Tuning a minibinder against a RelE/ParE family toxin

The target is a bacterial RelE/ParE family toxin from a type II toxin-antitoxin system. Its binding site combines a strand with neighbouring helices that carry hydrophobic and charged side chains.

Target sequence: MRRTVVLSPDAVRQFRKLRAAERARVRDAMEASLANDDALVESRNRFRLRRPSEAAEFEFRIGDVRVFYRVAGRVVQVVLIGKKRGSSLVIEGKRFIL

Starting binder, 93 residues: SLAEEIEEIALKLMQPQNPGAEINPGYGELNKKLKKAFKELLRKFGDKSAELKRIGEEILSLREQLAKATDSKEIFDLQFQIIDALDRMDAAQ

Predicted structure:
């Protein structure tokens, strides 16, 4: 089943702050891994969040980049994009301890 | 800046693909208001730079295509085409 990947306004701003090479890899990875039934399947790079929120249910890992999303029927909603820095997650310059 | 204003409106316009849009009776009116605001900003950009106007017209056209698109790959690709256009607009300033 093909799923439709949709980026939130926050995710678009966050994506635009990635370096060009990172953006290309992240875009290709999202199409390959989230635009289908695999979005619901945990793997080495996709995890159900331990404490899901109303905004995000899953994490997809692409190198240092972290893509947070949820699935609503045939739509994969990408809600946030950040980068792992050590033990922290950085989103738009703000640091969150993981 | 004018680029930041266009980005903000363009990002809001990219949201109308939610399947629950029929449940929100104000959605159609909001979309019309955002299109009008975007066209007004585009007119202002045209007075300052032909390149900015052309890029803004491209974004509006891509947004119209995105609003009508039903194919998953088309919807995915259109979102990134709009992002690329926003990047080119920033570079043109």
């Amino acid at each position: 089943m093909r799923r439709t990947v949709v980026l939130s306004p926050d995710a678009v701003r966050q994506f635009r702050k990635l370096r060009a090479a990172e953006r290309a890899r992240v875009r290709d990875a999202m199409e390959a891994s989230l635009a289908n039934d695999d979005a619901l399947v945990e793997s080495r790079n996709r995890f159900r969040l331990r404490r899901p929120s109303e905004a995000a249910e899953f994490e997809f890992r692409i190198g240092d980049v972290r893509v947070f999303y949820r699935v609503a029927g045939r739509v994969v909603q990408v809600v946030l994009i950040g980068k792992k820095r050590g033990s922290s997650l950085v989103i738009e310059g703000k640091r969150f301890i993981l | 800046s004018l680029a930041e204003e266009i980005e903000e409106i363009a990002l809001k316009l990219m949201q109308p693909q939610n399947p629950g849009a029929e449940i929100n009776p104000g959605y159609g009116e909001l979309n019309k208001k955002l299109k009008k605001a975007f066209k007004e900003l585009l007119r202002k950009f045209g007075d300052k730079s032909a390149e900015l106007k052309r890029i803004g017209e491209e974004i509006l056209s891509l947004r119209e295509q995105l609003a009508k698109a039903t194919d998953s790959k088309e919807i995915f690709d259109l979102q990134f085409q709009i992002i690329d256009a926003l990047d080119r607009m920033d570079a043109a300033q």

All structures, and all verdicts on whether binding rises, falls or holds, are computed rather than measured. Each candidate changes the parent sequence, the best binder so far. Residues belong to the binder unless marked as the target's.

Problem: In helix 4, L86 makes a backbone hydrogen bond with target R16, and D87 forms salt bridges with target R16 and R23. Does L86F+D87E leave predicted binding unchanged?

Solution: Yes, essentially, so the parent sequence stays. F86 rests against target V12 and R16, while E87 pairs only with target R16. Added packing may offset the lost salt bridge.

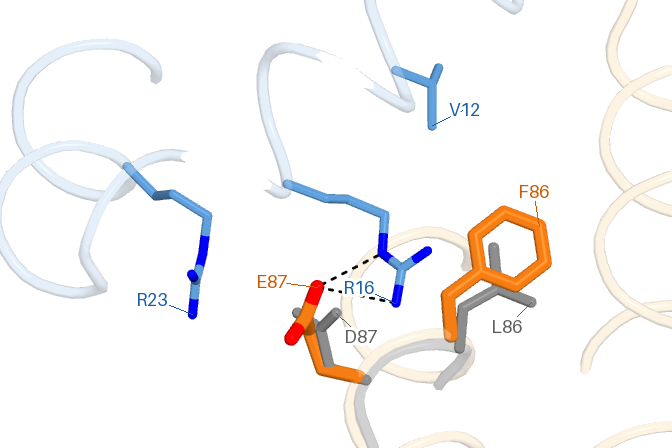
L86F+D87E beside target V12, R16 and R23, with old side chains gray, new ones orange and target residues blue. The close-ups each come from a single predicted structure, whose polar contacts are dashed; only those that persist from model to model count as bonds in the text.

Problem: Loop residue A69 has no steady target contact, while F80 in helix 4 nestles against target L7, F15, R27 and M30. Would A69S+F80M be expected to raise or lower binding?

Solution: Probably neither, and it is not kept. S69 makes no steady contact, and M80 retains every partner except target M30. Flexible, hydrophobic methionine seems an adequate substitute.

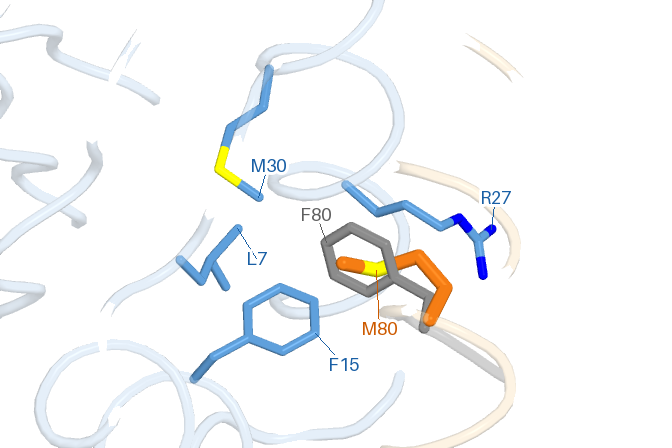
F80M with target L7, F15, R27 and M30.

Problem: D77 in helix 4 lies near the like-charged target E31, and F80 covers the hydrophobic patch around target L7. Should I expect D77G+F80Q to boost binding?

Solution: No, expect a decline. G77 has no steady contact, Q80 keeps only target F15 and R27, and K73 and Q79 lose bonds to target E31 and L7, respectively. Glutamine may be too polar, or glycine may loosen the helix.

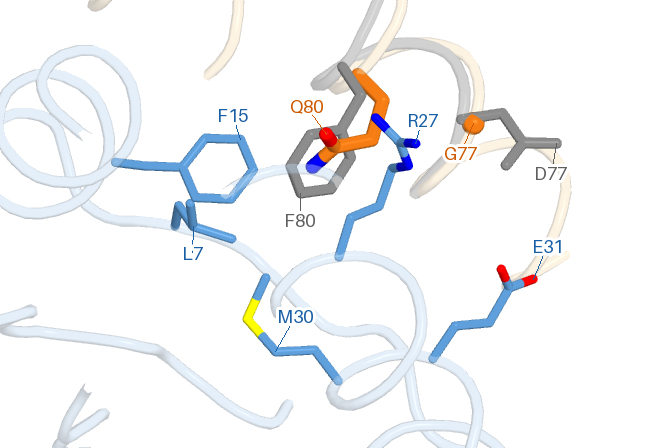
D77G+F80Q with target L7, F15, R27, M30 and E31.

Problem: L11 in helix 1 touches target P9, V12 and R13, and K73 in helix 4 forms a salt bridge with target E31. Would L11F+K73L bind more weakly than the parent sequence, or more strongly?

Solution: Predicted binding is roughly equal, so neither change is retained. F11 touches only target P9, and L73 grazes target E31, suggesting that the salt bridge is dispensable.

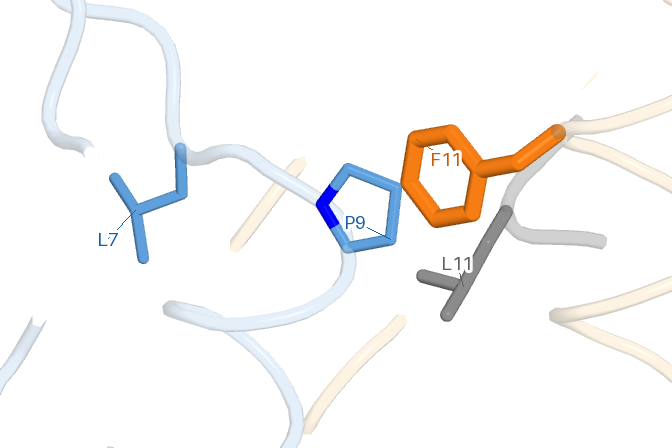
L11F near target L7 and P9, with the old binder overlaid on the new pose.

Problem: Loop residue Q17 lacks a steady contact, while F76 in helix 4 lies against target V5, R27, M30 and E31. Suppose Q17R+F76Y is introduced. What happens to binding?

Solution: Little change is predicted, and the parent sequence stands. R17 finds no partner. Y76 loses target M30, as does F80, but adds hydrogen bonds to the backbone of target R27 and E31. Its ring probably preserves the essential packing.

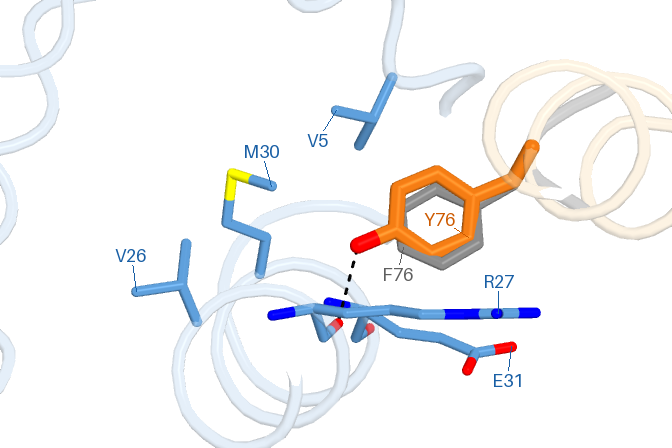
F76Y with target V5, R27, M30 and E31.

Problem: In helix 4, L86 and D90 engage target R16 through a backbone hydrogen bond and a salt bridge, respectively. Does L86E+D90Q leave binding unchanged?

Solution: No, predicted binding goes down. E86 hardly reaches target R16, and Q90 offers it only a hydrogen bond. The relocated negative charge apparently fails to replace the salt bridge, though losing leucine may also matter.

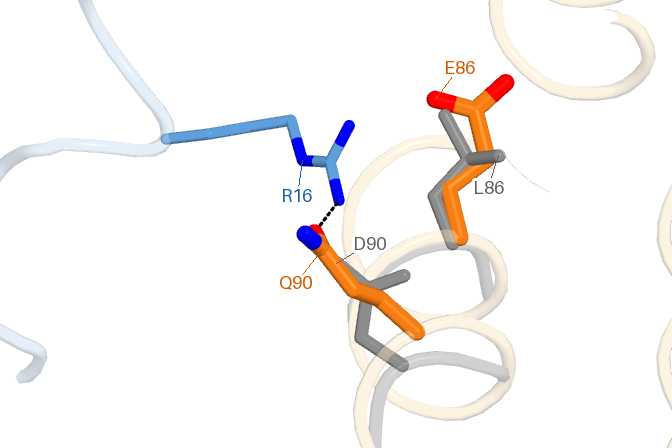
L86E+D90Q beside target R16.

Problem: F76 and F80 in helix 4 together cover target V5, L7, F15, R27, M30 and E31. Would F76E+F80L be expected to raise or lower binding?

Solution: Lower it sharply, the prediction says. No reliable bound arrangement emerges, so the new contacts are unknown. Plausibly, glutamate is costly among hydrophobic groups and near target E31, while leucine fills less space.

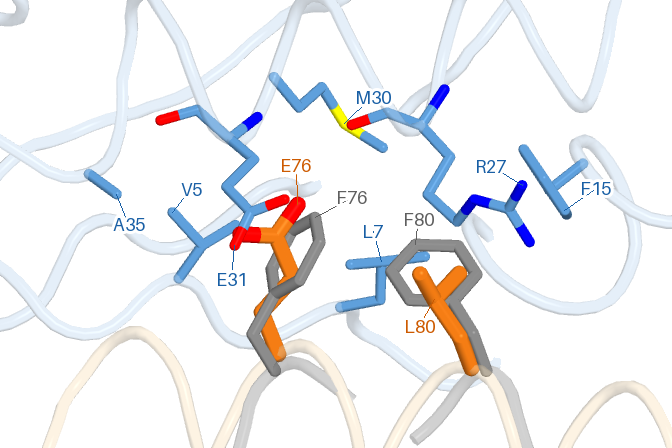
F76E+F80L overlaid on the earlier pose, near target V5, L7, F15, R27, M30 and E31.

Problem: Loop residue N18 has no lasting contact, and F80 meets target L7, F15, R27 and M30. Should I expect N18D+F80M to boost binding?

Solution: No, expect no change, so it is set aside. D18 stays unengaged, and M80 again holds target L7, F15 and R27, which appears sufficient.

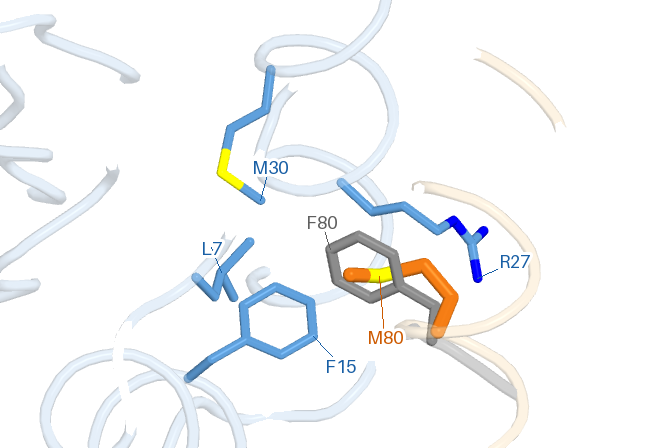
F80M beside target L7, F15, R27 and M30.

Problem: E7 in helix 1 forms a salt bridge with target R16, and I83 in helix 4 sits against target V12, F15 and R16. Would E7W+I83D bind more weakly or more strongly?

Solution: Far more weakly, by prediction, with no dependable pose to inspect. Placing aspartate against a hydrophobic surface is a likely cause, but tryptophan also removes a charge pair, and the effects cannot be separated.

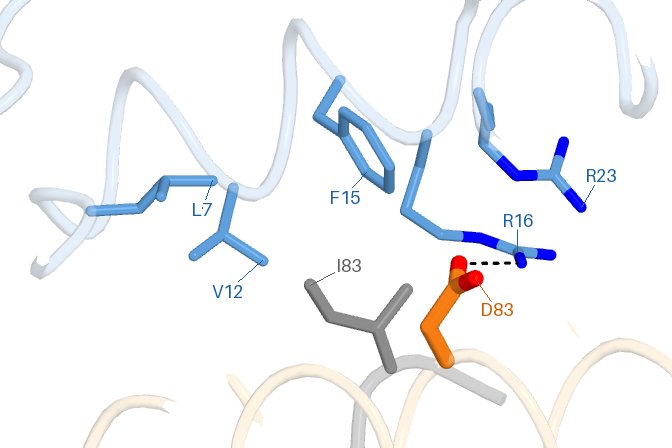
I83D with target L7, V12, F15, R16 and R23.

Problem: L11 contacts target P9, V12 and R13, while F76 contacts target V5, R27, M30 and E31. Suppose L11D+F76I is introduced. What happens to binding?

Solution: It is predicted to weaken greatly. D11 keeps only target P9, and I76 only target V5. Short, branched isoleucine probably cannot span the surface that the ring covers, although aspartate may contribute.

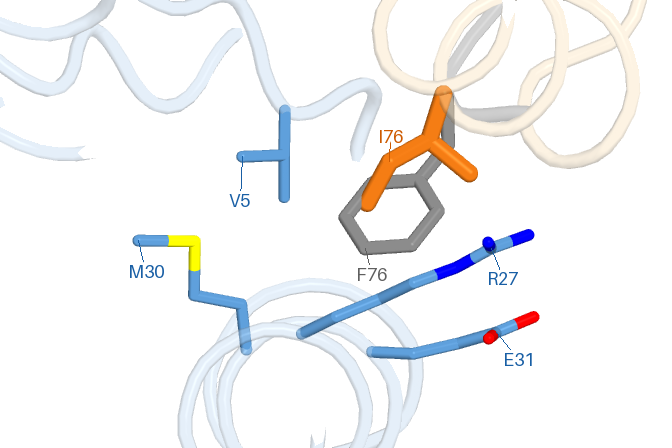
F76I with target V5, R27, M30 and E31.

Problem: F80 occupies the patch around target L7 and F15, and L86 has its backbone hydrogen bond with target R16. Does F80M+L86F leave binding unchanged?

Solution: Yes, predicted binding holds level, and the parent sequence remains. M80 loses target M30, while F86 keeps the hydrogen bond and leans on target V12 and R16. P25 and Y27 reach target T4 and V6, respectively. These extra contacts seem to add little.

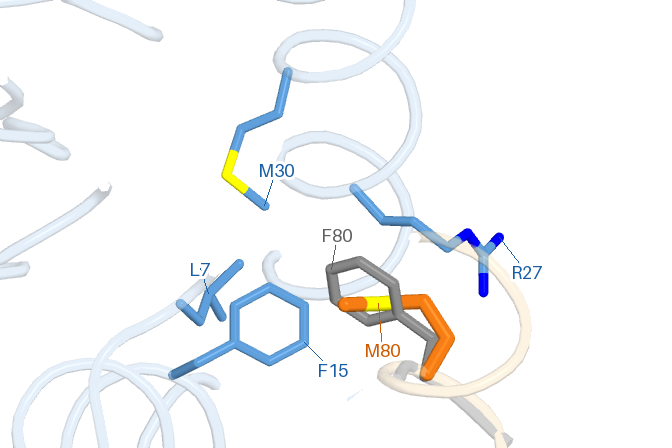
F80M among target L7, F15, R27 and M30.

Problem: Along helix 4, F76 touches target V5, R27, M30 and E31, and I83 touches target V12, F15 and R16. Would F76M+I83T be expected to raise or lower binding?

Solution: Lower binding is expected. M76 loses target R27, and T83 loses target V12 and F15. Reduced hydrophobic coverage at either position could be responsible.

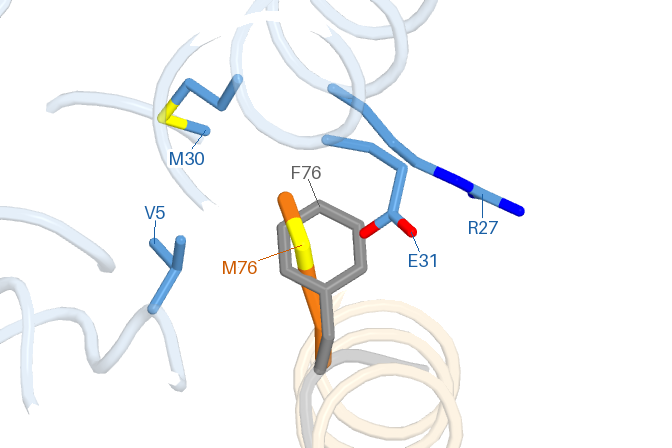
F76M with target V5, R27, M30 and E31.

Problem: S72 in helix 4 touches target R2 and hydrogen-bonds to target T4, while F80 meets target L7, F15, R27 and M30. Should I expect S72Q+F80V to boost binding?

Solution: No, expect a steep decline. The binder shifts: Q72 bonds to the backbone of target V5, V80 meets target V12, F15 and R16, and E7 loses its salt bridge. A longer residue at 72 and a smaller one at 80 may seat the helix poorly.

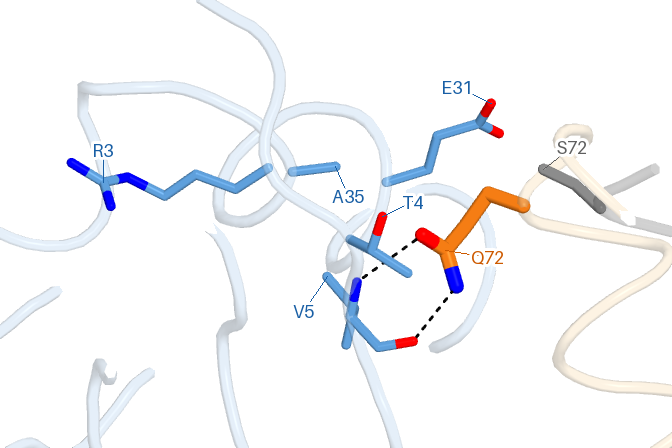
S72Q near target T4, V5 and E31, with the old binder overlaid on the new pose.

Problem: L11 lies against target P9, V12 and R13, and K73 pairs with target E31. Would L11F+K73N bind more weakly or more strongly?

Solution: Neither, according to the prediction, so it is not adopted. F11 keeps only target P9, N73 skims target E31, and the pose shifts, with E7 losing its salt bridge. These contacts seem to be secondary.

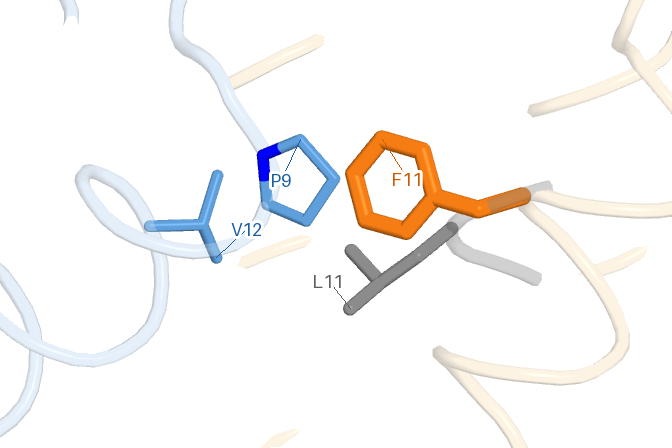
L11F near target P9 and V12, with the old binder overlaid on the new pose.

Problem: Neither Y27 in helix 2 nor I82 in helix 4 steadily touches the target. Suppose Y27I+I82L is introduced. What happens to binding?

Solution: It is predicted to weaken. Neither replacement has a steady target partner, so the contacts do not explain the loss.

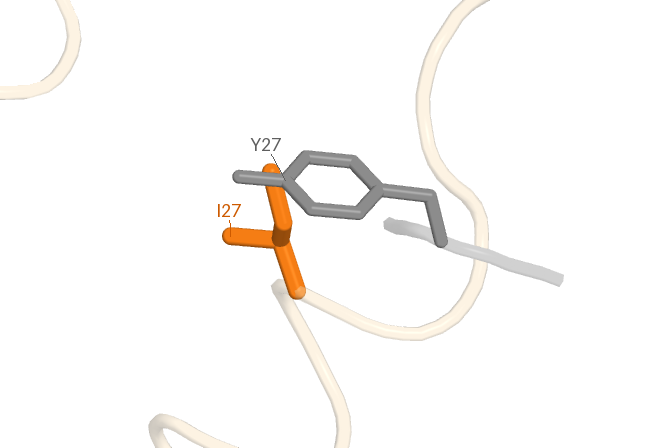
Y27I, with the old binder overlaid on the new pose and no target residue close enough to draw.

Problem: Loop residue P19 rests on target V75, and R63 in helix 3 has no steady contact. Does P19R+R63Q leave binding unchanged?

Solution: No, predicted binding goes up, and this candidate becomes the parent sequence. R19 only brushes target V6 and Q63 remains unengaged, so the contacts leave the gain unexplained.

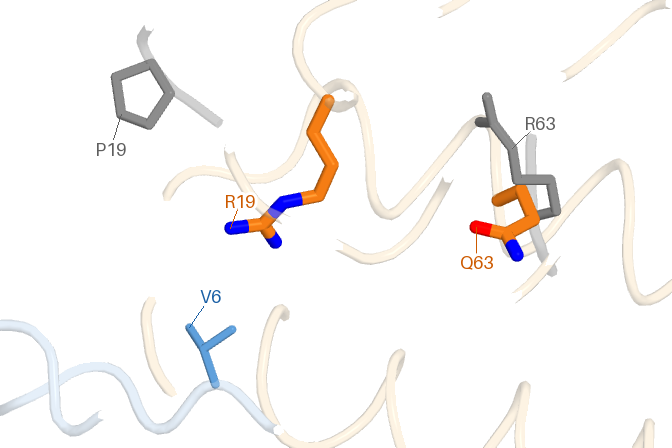
P19R+R63Q with target V6, the old binder overlaid on the new pose.

Problem: L11 in helix 1 still touches target P9, V12 and R13, and loop residue Q17 has no steady partner. Relative to the new parent sequence, would L11G+Q17K be expected to raise or lower binding?

Solution: A rise is predicted, and both changes are kept. G11 scarcely meets the target and K17 has no steady contact, but E7 now lies against target R13 and R16, and E8 gains a salt bridge with target R13. Removing leucine's bulk may let these glutamates settle against the arginines, though neither change is tested alone.

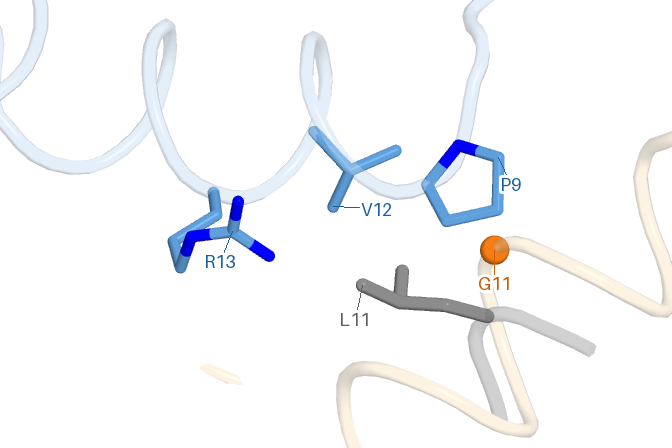
L11G with target P9, V12 and R13.

The best design carries L11G+Q17K+P19R+R63Q. It has a confidently modelled interface and is predicted to bind far better than the starting binder.

Final sequence: SLAEEIEEIAGKLMQPKNRGAEINPGYGELNKKLKKAFKELLRKFGDKSAELKRIGEEILSLQEQLAKATDSKEIFDLQFQIIDALDRMDAAQ

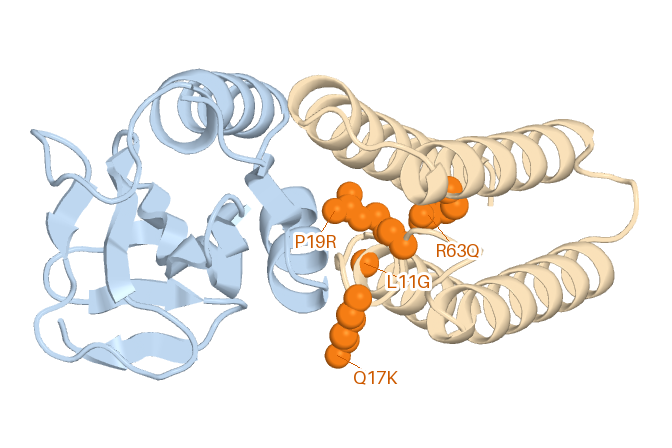
The final complex, with the target pale blue, the binder pale orange and side chains that differ from the start as orange spheres.

The predictions favor a hydrophobic core on helix 4: an aromatic ring at 76 over target V5 and R27, phenylalanine or methionine at 80 against target L7 and F15, and isoleucine at 83 against target V12 and F15. Alongside it, S72, Q79 and Q15 hydrogen-bond to the target's strand, while acidic E7, E8, D87 and D90 pair with the cluster of target R13, R16 and R23. Position 11 needs no large side chain, and position 73 tolerates losing its charge.

Although all the evidence comes from paired changes, the predictions disfavor acidic or short branched residues in the core, glutamine at 80, and moving the negative charge from 90 to 86. They also caution against assuming that positions without steady target contacts, such as 27 and 82, are free to change.